The target was PqqD, a pyrroloquinoline quinone biosynthesis protein from Planctomycetota. The site covered a partly hydrophobic surface of helices and loops, along with a neighbouring acidic turn.

Target sequence: MNFKKPKKKQKGIITQDIGDEVVLRNADQKTIHVLNTTARIIWDICDGEHTVEDMEHQLRERFSIPDNVNVLDDILNTLNTLSEKGMLEEL

The starting binder was a 116-residue nanobody: EVQLVESGGGLVQPGRSLTLSCAASGFTSSILLMGWYRQAPGKQRELVAAILREYPSYADSVKGRFTISRDNAKNSIYLQMNSLRPEDTALYYCAAEVSFVSPSYWGQGTQVTVSS

Here is the predicted structure of the unmutated complex.
């Protein structure tokens, strides 16, 4: 998948905070996704203003992750799941 | 079967120290993230400290006072809590995630009470 600046779908998403996890519902597609604590970090900056590279930078700073440790695949897997379940705006 | 077992909670005076332990068992793959969360009465559960692989992160409220560590041989994490304050009083939970897309696993919690 080729993501530029991922953005949360503006309508039709119901968000329910259940502590440190978040339940996302797309009412139109009747899909549900539960964000674990690491995926929530990615979701929180899906605002149409941050690139995947920006997300990688924030994760590396938050956890002091060295440049030679791969986190990009984890980010892309998360974004692909959100896209497949209809949680992101289309490009 | 996956289990997370916390221990080390108790009643301590302000300014003292306490170490929490969490032993993980039953996982068939490596654990991406392990961490400590806490919930005070009437408040939402909040992150205290976590290790992503071997890289730690801390909530601002505990930086410089708490240290998280991991012992891969024992499949365990620890939280060294120094300079404890009454505001640190909470039920402390151990949590684990196998991947960014896996469900979170939670222990039952261990109570820490900081009081005079």
């Amino acid at each position: 998948m080729n993501f530029k600046k991922p953005k949360k779908k503006q309508k039709g998403i119901i968000t329910q905070d259940i502590g440190d996890e978040v339940v996302l519902r797309n009412a139109d597609q009747k899909t549900i996704h539960v964000l674990n604590t690491t995926a929530r970090i990615i979701w929180d900056i899906c605002d149409g203003e941050h690139t995947v590279e920006d997300m990688e930078h924030q994760l590396r700073e938050r956890f002091s992750i060295p440049d030679n440790v791969n986190v990009l695949d984890d980010i892309l897997n998360t974004l692909n799941t959100l896209s497949e379940k209809g949680m992101l705006e289309e490009l | 079967e996956v289990q997370l077992v916390e221990s080390g909670g108790g009643l301590v005076q302000p300014g003292r120290s306490l170490t929490l332990s969490c032993a993980a068992s039953g996982f068939t793959s490596s654990i991406l993230l392990m961490g400590w969360y806490r919930q005070a009465p009437g408040k939402q559960r909040e992150l205290v400290a976590a290790i992503l692989r071997e890289y730690p992160s801390y909530a601002d409220s505990v930086k410089g006072r708490f240290t998280i560590s991991r012992d891969n041989a024992k499949n365990s994490i620890y939280l060294q809590m120094n300079s404890l304050r009454p505001e640190d009083t909470a039920l402390y939970y151990c949590a684990a995630e196998v991947s960014f897309v896996s469900p979170s696993y939670w222990g039952q919690g261990t109570q820490v009470t900081v009081s005079s």

All structures and binding effects here were computed rather than measured, so they may be mistaken. Numbering runs sequentially along each chain, and every replacement was made in the binder.

## Variant 1: position 100

By the model's reckoning, arginine in place of Phe100 made a far weaker binder than the starting design. This CDR3 phenylalanine had rested against target Thr38, Ile42, Leu59 and Asp74, with its backbone hydrogen-bonded to target Asn36. The variant could not be placed reliably, plausibly because the largely hydrophobic patch suited a charged group poorly.

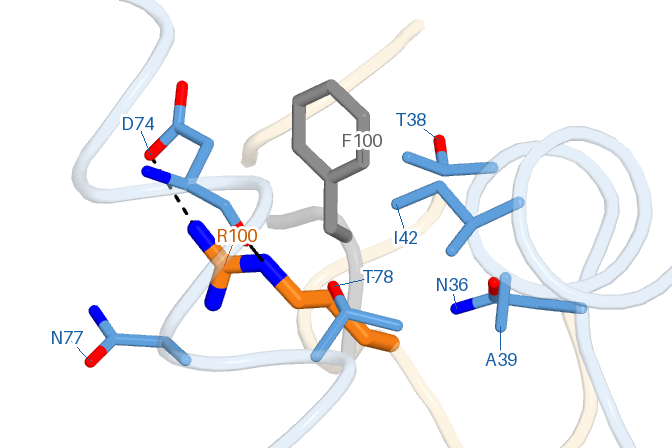
Arginine in place of Phe100, with the old side chain gray, the new one orange, and target residues including Thr38, Ile42 and Asp74 blue. Each close-up shows one of several predicted models, with close polar atoms joined by dashes; the text follows the consensus of the predictions, so the two can differ.

## Variant 2: positions 52, 99 and 104

Grafting on aspartate in place of Leu52, threonine in place of Ser99 and asparagine in place of Ser104 greatly loosened the predicted grip. Leu52 in CDR2 had leaned on target Phe63, while the Ser99 backbone bonded to target Asn36 and Ser104 to target Glu21. No dependable pose emerged. I suspected the carboxylate beside an aromatic ring, though it was not tested alone.

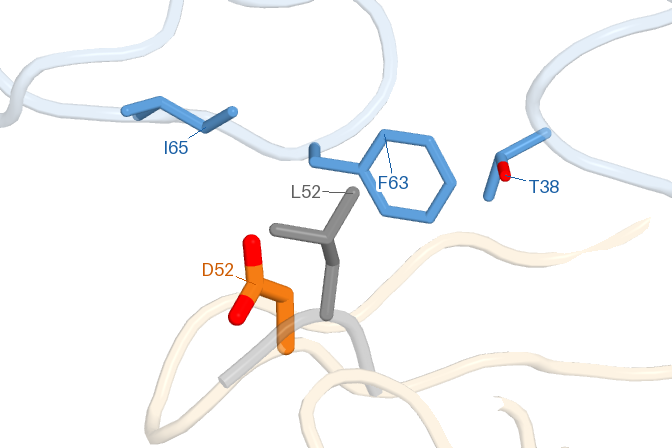
Aspartate in place of Leu52, laid onto the earlier pose beside target Thr38, Phe63 and Ile65.

## Variant 3: positions 33, 100 and 102

The takeaway for tyrosine in place of Leu33, leucine in place of Phe100 and glutamate in place of Ser102: predicted binding deteriorated sharply. Leu33 in CDR1 had touched target Phe63, and the Ser102 backbone had bonded to target Asn36. The new arrangement was uncertain, but tyrosine may have crowded one hydrophobic contact while leucine underfilled another.

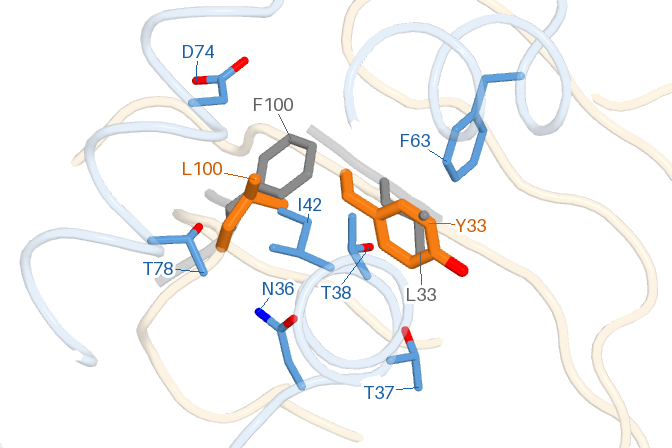
Leucine in place of Phe100 and tyrosine in place of Leu33, with target Thr38, Ile42 and Phe63.

## Variant 4: positions 52 and 97

Glutamate in place of Leu52 plus glutamine in place of Glu97 was flagged by the prediction as probably far looser than the current lead, still the starting design. Glu97 in CDR3 had hydrogen-bonded to target Asn36, Thr37 and Thr38. Without a trustworthy pose, altering that network could not be separated from putting a charge beside target Phe63.

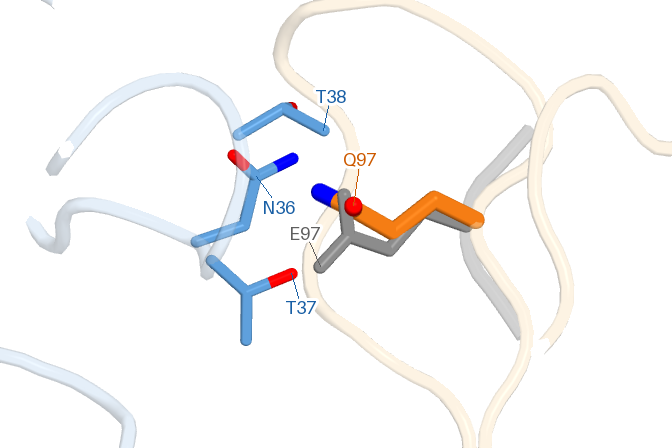
Glutamine in place of Glu97, laid onto the earlier pose beside target Asn36, Thr37 and Thr38.

## Variant 5: positions 53 and 100

The model rated isoleucine in place of Arg53, with tyrosine in place of Phe100, a weaker binder than the current lead. Isoleucine could not keep Arg53's salt bridge to target Asp74, and tyrosine added a hydroxyl to a ring that had sat against target Ile42 and Leu59. Either could have hurt, and the new contacts remained unresolved.

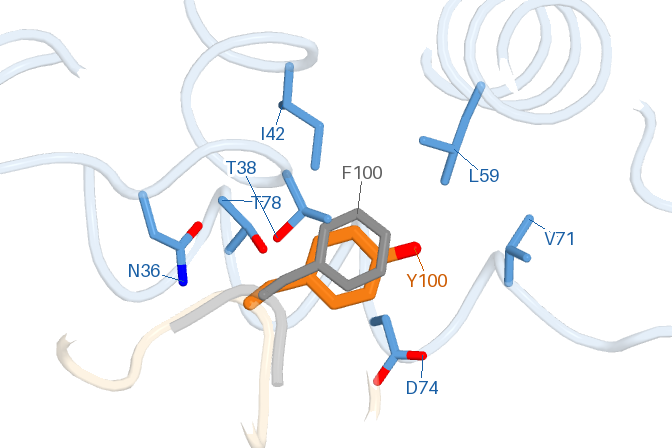
Tyrosine in place of Phe100, with target Ile42, Leu59 and Asp74.

## Variant 6: positions 55 and 100

Putting asparagine in place of Tyr55 and isoleucine in place of Phe100 loosened the modelled grip severely. Tyr55 in CDR2 had spread across target Phe63, Ile65, Pro66 and Val69. The variant found no convincing fit, perhaps because two broad rings had given way to smaller side chains.

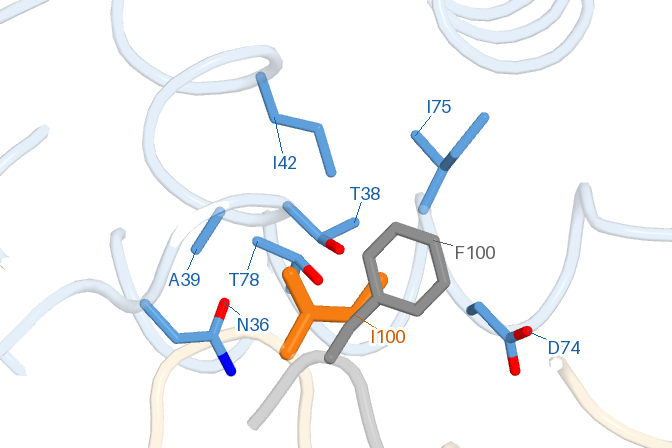
Isoleucine in place of Phe100, with target Thr38, Ile42 and Asp74.

## Variant 7: position 104

For alanine in place of Ser104, the takeaway was that predicted binding improved. The serine had touched and hydrogen-bonded to target Glu21, whereas alanine bonded to it through the backbone. Binder Trp106 also gained a hydrogen bond to that glutamate, and binder Pro103 met target Val34. Dropping the hydroxyl may have let the end of CDR3 settle more comfortably. This became the current lead.

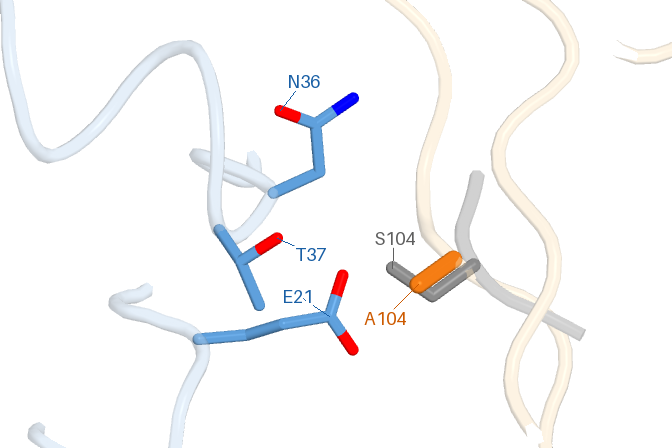
Alanine in place of Ser104, with target Glu21, Asn36 and Thr37.

## Variant 8: positions 55, 101 and 103

The model flagged glutamate in place of Tyr55, methionine in place of Val101 and serine in place of Pro103 as probably much looser than the current lead. Tyr55 had covered target Pro66 and Val69, Val101 had met target Asn77 and Thr78, and Pro103 had touched target Val34. No clear pose remained. Charge on a nonpolar patch and a floppier CDR3 were both plausible costs.

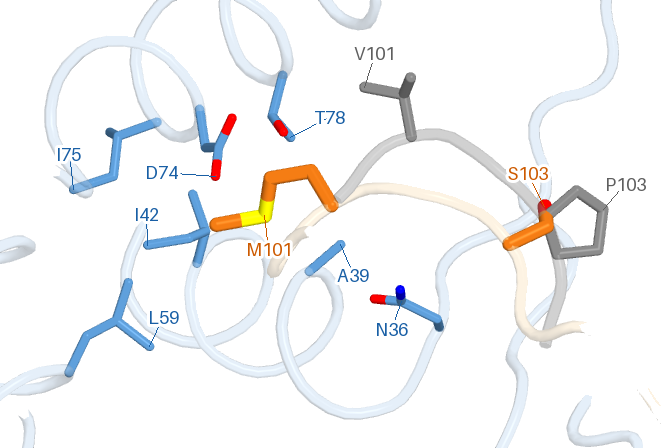
Methionine in place of Val101 and serine in place of Pro103, with target Asn36, Asp74 and Thr78.

## Variant 9: positions 97 and 103

As computed, isoleucine in place of Glu97 with serine in place of Pro103 was a far weaker binder than the current lead. Isoleucine had no polar group to continue glutamate's hydrogen bonds with target Asn36, Thr37 and Thr38. That seemed a likely cost, although the pose was uncertain and the proline against target Val34 had gone too.

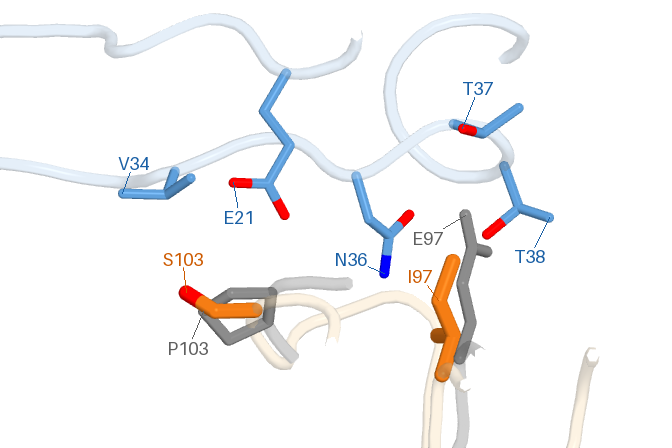
Isoleucine in place of Glu97 and serine in place of Pro103, with target Val34, Asn36 and Thr37.

## Variant 10: positions 55 and 99

Grafting on methionine in place of Tyr55 and valine in place of Ser99 greatly weakened the expected grip. Flexible methionine may have been a poor substitute for a flat ring on target Pro66 and Val69. Branched valine could also have disturbed the backbone bond to target Asn36, but no reliable structure settled the question.

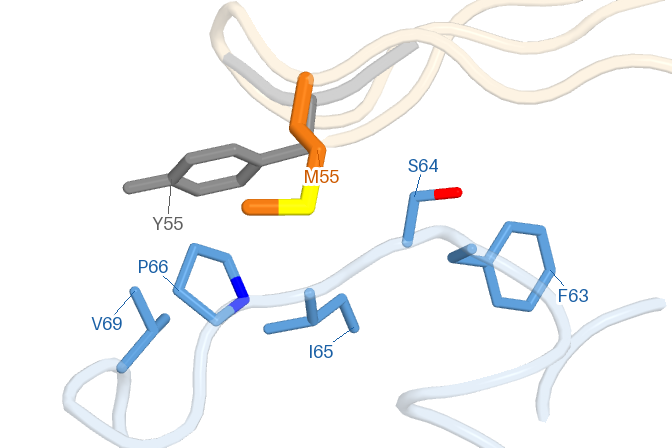
Methionine in place of Tyr55, laid onto the earlier pose beside target Ile65, Pro66 and Val69.

## Variant 11: positions 50 and 100

The upshot of proline in place of Ala50 and tyrosine in place of Phe100: computed binding fell steeply. Ala50 had only grazed target Phe63, so proline may have acted by distorting the strand at the start of CDR2. Tyrosine again brought a hydroxyl toward the target's hydrophobic patch, and the binder's placement became doubtful.

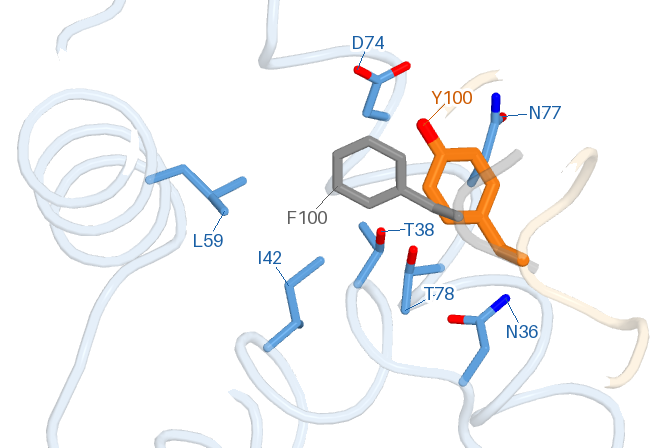
Tyrosine in place of Phe100, with target Thr38, Ile42 and Leu59.

## Variant 12: positions 52 and 97

Asparagine in place of Leu52 with phenylalanine in place of Glu97 was flagged in the modelling as probably far looser than the current lead. Leu52 had nestled against target Phe63 and Ile65, while Glu97 had bonded to target Asn36, Thr37 and Thr38. Each replacement ran against the local polarity, which may explain why no credible pose appeared.

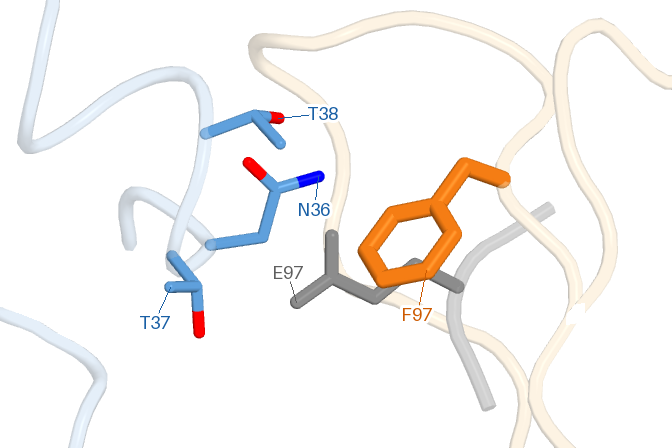
Phenylalanine in place of Glu97, with target Asn36, Thr37 and Thr38.

## Variant 13: positions 54, 101 and 102

By the model's reckoning, glycine in place of Glu54, threonine in place of Val101 and threonine in place of Ser102 made a stronger binder than the current lead. Binder position 54 had no persistent target contact before or after. Thr101 kept target Asn77 but lost Thr78, and Thr102 preserved the backbone bond to target Asn36. Elsewhere, binder Leu52 reached target Leu59, while binder Phe100 lost target Ile42.

These contacts did not clearly explain the gain, though glycine may have eased the CDR2 turn. All three replacements were carried forward.

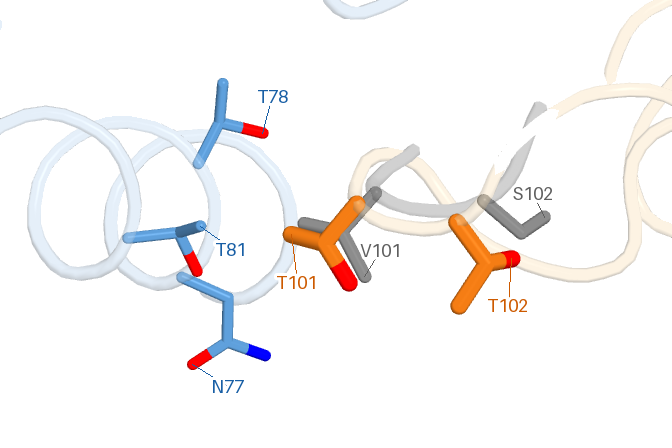
Threonines in place of Val101 and Ser102, with target Asn77, Thr78 and Thr81.

## Variant 14: positions 55 and 57

Introducing lysine in place of Tyr55 and glutamate in place of Ser57 left the predicted grip far looser. Tyr55 had lain across target Phe63, Ile65, Pro66 and Val69. Ser57 had touched target Arg62 and Phe63 and bonded to the arginine's backbone. The pose became unreliable, suggesting that any attraction between glutamate and arginine could not repay the lost packing.

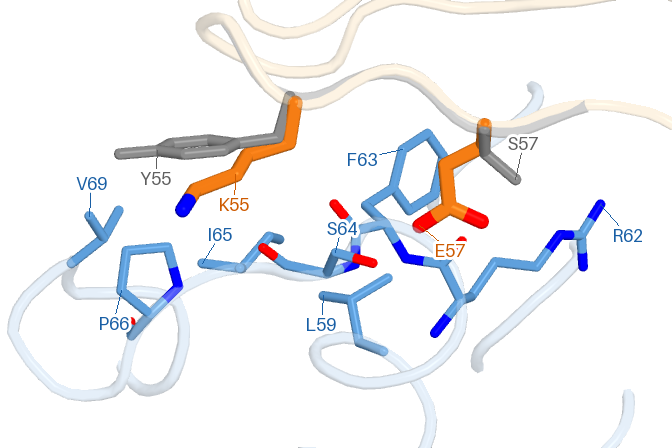
Lysine in place of Tyr55 and glutamate in place of Ser57, laid onto the earlier pose beside target Arg62, Phe63 and Pro66.

## Variant 15: positions 100 and 104

The takeaway for glutamine in place of Phe100 and tyrosine in place of Ala104: modelled binding deteriorated badly. Glutamine removed the ring from target Thr38, Leu59 and Asp74, while tyrosine added bulk where alanine had just brushed target Glu21 and Asn36. Lost packing and crowding were both possible, with no firm pose to distinguish them.

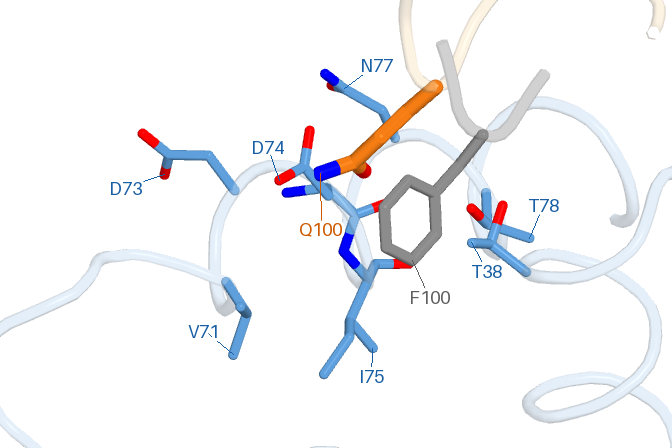
Glutamine in place of Phe100, laid onto the earlier pose beside target Thr38, Asp74 and Thr78.

## Variant 16: positions 53 and 55

The prediction flagged tyrosine in place of Arg53 and phenylalanine in place of Tyr55 as probably tighter than the current lead. Tyr53 exchanged the salt bridge to target Asp74 for a hydrogen bond and added packing against target Ile65, Val69 and Val71. Phe55 kept target Ile65, Pro66 and Val69 but lost Phe63. A ring with a polar tip seemed well suited to the mixed surface facing binder position 53, although its effect was not isolated. Both replacements were kept.

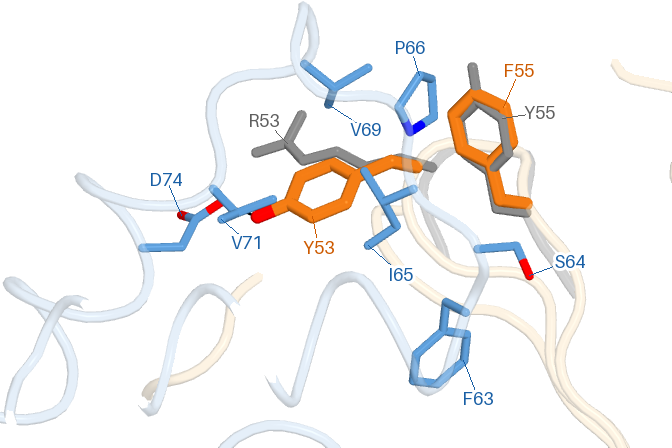
Tyrosine in place of Arg53 and phenylalanine in place of Tyr55, with target Ile65, Pro66, Val69, Val71 and Asp74.

## Variant 17: positions 97 and 100

The model judged aspartate in place of Glu97 with arginine in place of Phe100 a much weaker binder than the current lead. Aspartate kept the charge but may have fallen short of target Asn36, Thr37 and Thr38. No secure fit emerged, and since the same arginine had been very costly alone, this revealed little about aspartate.

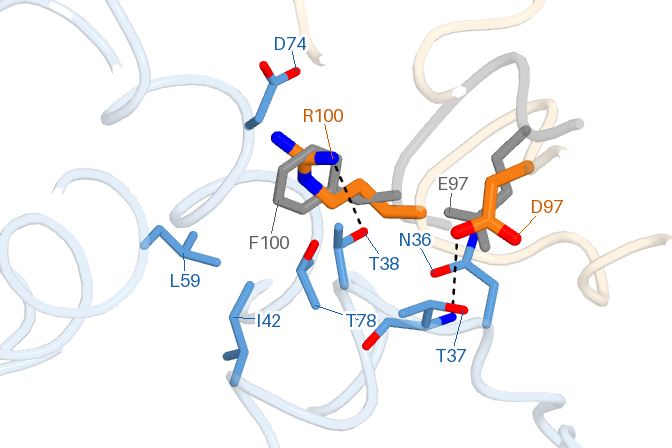
Arginine in place of Phe100 and aspartate in place of Glu97, with target Asn36, Thr38, Ile42 and Asp74.

## Variant 18: positions 56, 57 and 100

Grafting on valine in place of Pro56, methionine in place of Ser57 and tyrosine in place of Phe100 sharply loosened the computed grip. Pro56 had only skimmed target Arg62 and Phe63 but may have shaped CDR2, and methionine lacked the hydroxyl with which serine had bonded to the target backbone. With the pose unresolved and Phe100 also changed, blame could not be assigned.

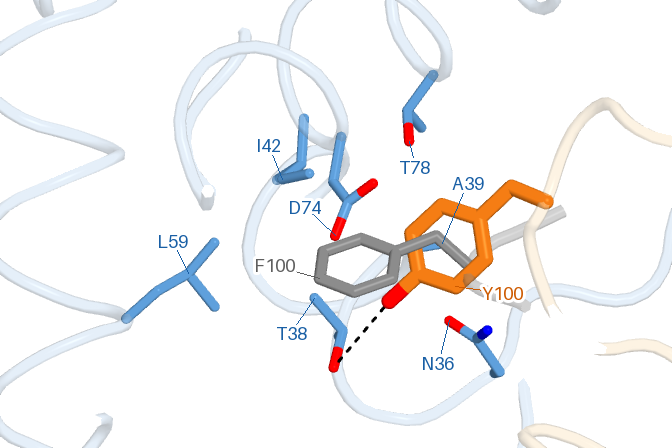
Tyrosine in place of Phe100, with target Ala39, Ile42 and Leu59.

## Variant 19: positions 55 and 97

The upshot of tyrosine in place of Phe55 and glutamine in place of Glu97: predicted binding improved over the current lead. The restored Tyr55 held target Pro66 and Val69 but not Ile65. Gln97 kept hydrogen bonds to target Asn36 and Thr38, giving up Thr37 and the bonds to the target backbone. Binder Leu33 regained target Phe63, and framework Gln44 reached target Asp17 and Gly19. Meanwhile, binder Tyr37 lost packing on target Thr37, as did binder Leu52 on target Thr38 and Leu59.

A neutral amide may have been cheaper to bury than a carboxylate, though neither replacement was tested alone. The result also cast suspicion on the glutamate at binder position 52 in variant 4. Both replacements were kept.

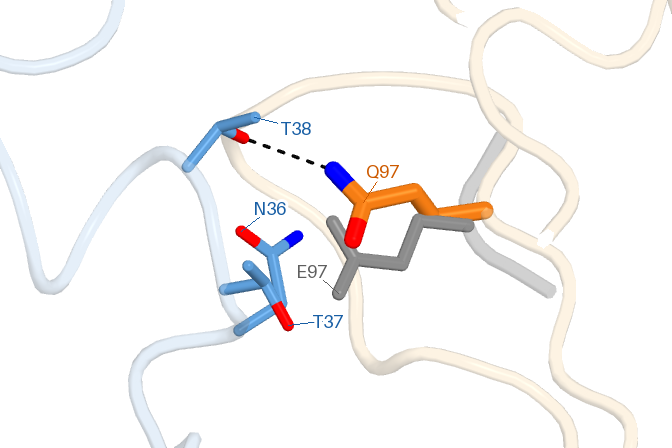
Glutamine in place of Glu97, with target Asn36, Thr37 and Thr38.

## What the predictions favored

Variant 19 was the best overall, with far stronger predicted binding than the start. It differed by Tyr53, Gly54, Gln97, Thr101, Thr102 and Ala104.

Final sequence: EVQLVESGGGLVQPGRSLTLSCAASGFTSSILLMGWYRQAPGKQRELVAAILYGYPSYADSVKGRFTISRDNAKNSIYLQMNSLRPEDTALYYCAAQVSFTTPAYWGQGTQVTVSS

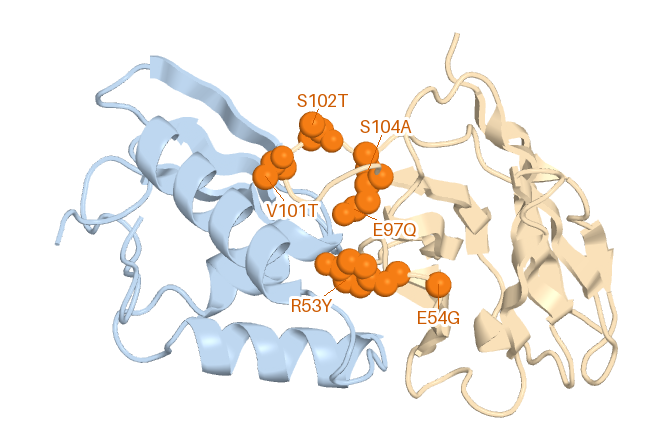
The final complex, with the target pale blue, the binder pale orange and side chains that differ from the start as orange spheres.

In CDR3, the predictions favored phenylalanine at 100, against target Thr38, Ile42, Leu59 and Asp74. Every variant that replaced it lost ground, although only arginine was tried alone. They also favored glutamine or glutamate at 97 for hydrogen bonding, a small alanine at 104, and a loop shape that presented the backbone of 99, 100 and 102 to target Asn36.

In CDR2, they favored leucine at 52 and an aromatic ring at 55 over the target's hydrophobic stretch from Phe63 to Val69, with tyrosine at 53 reaching target Asp74 and a small serine at 57. Framework Tyr37, Gln44, Arg45 and Trp106 met the target's acidic turn but were never varied.

The changes to avoid, judging mostly from combined replacements, were polar or charged side chains at binder position 52, nonaromatic ones at 55, hydrophobic ones at 97, and giving up phenylalanine at 100.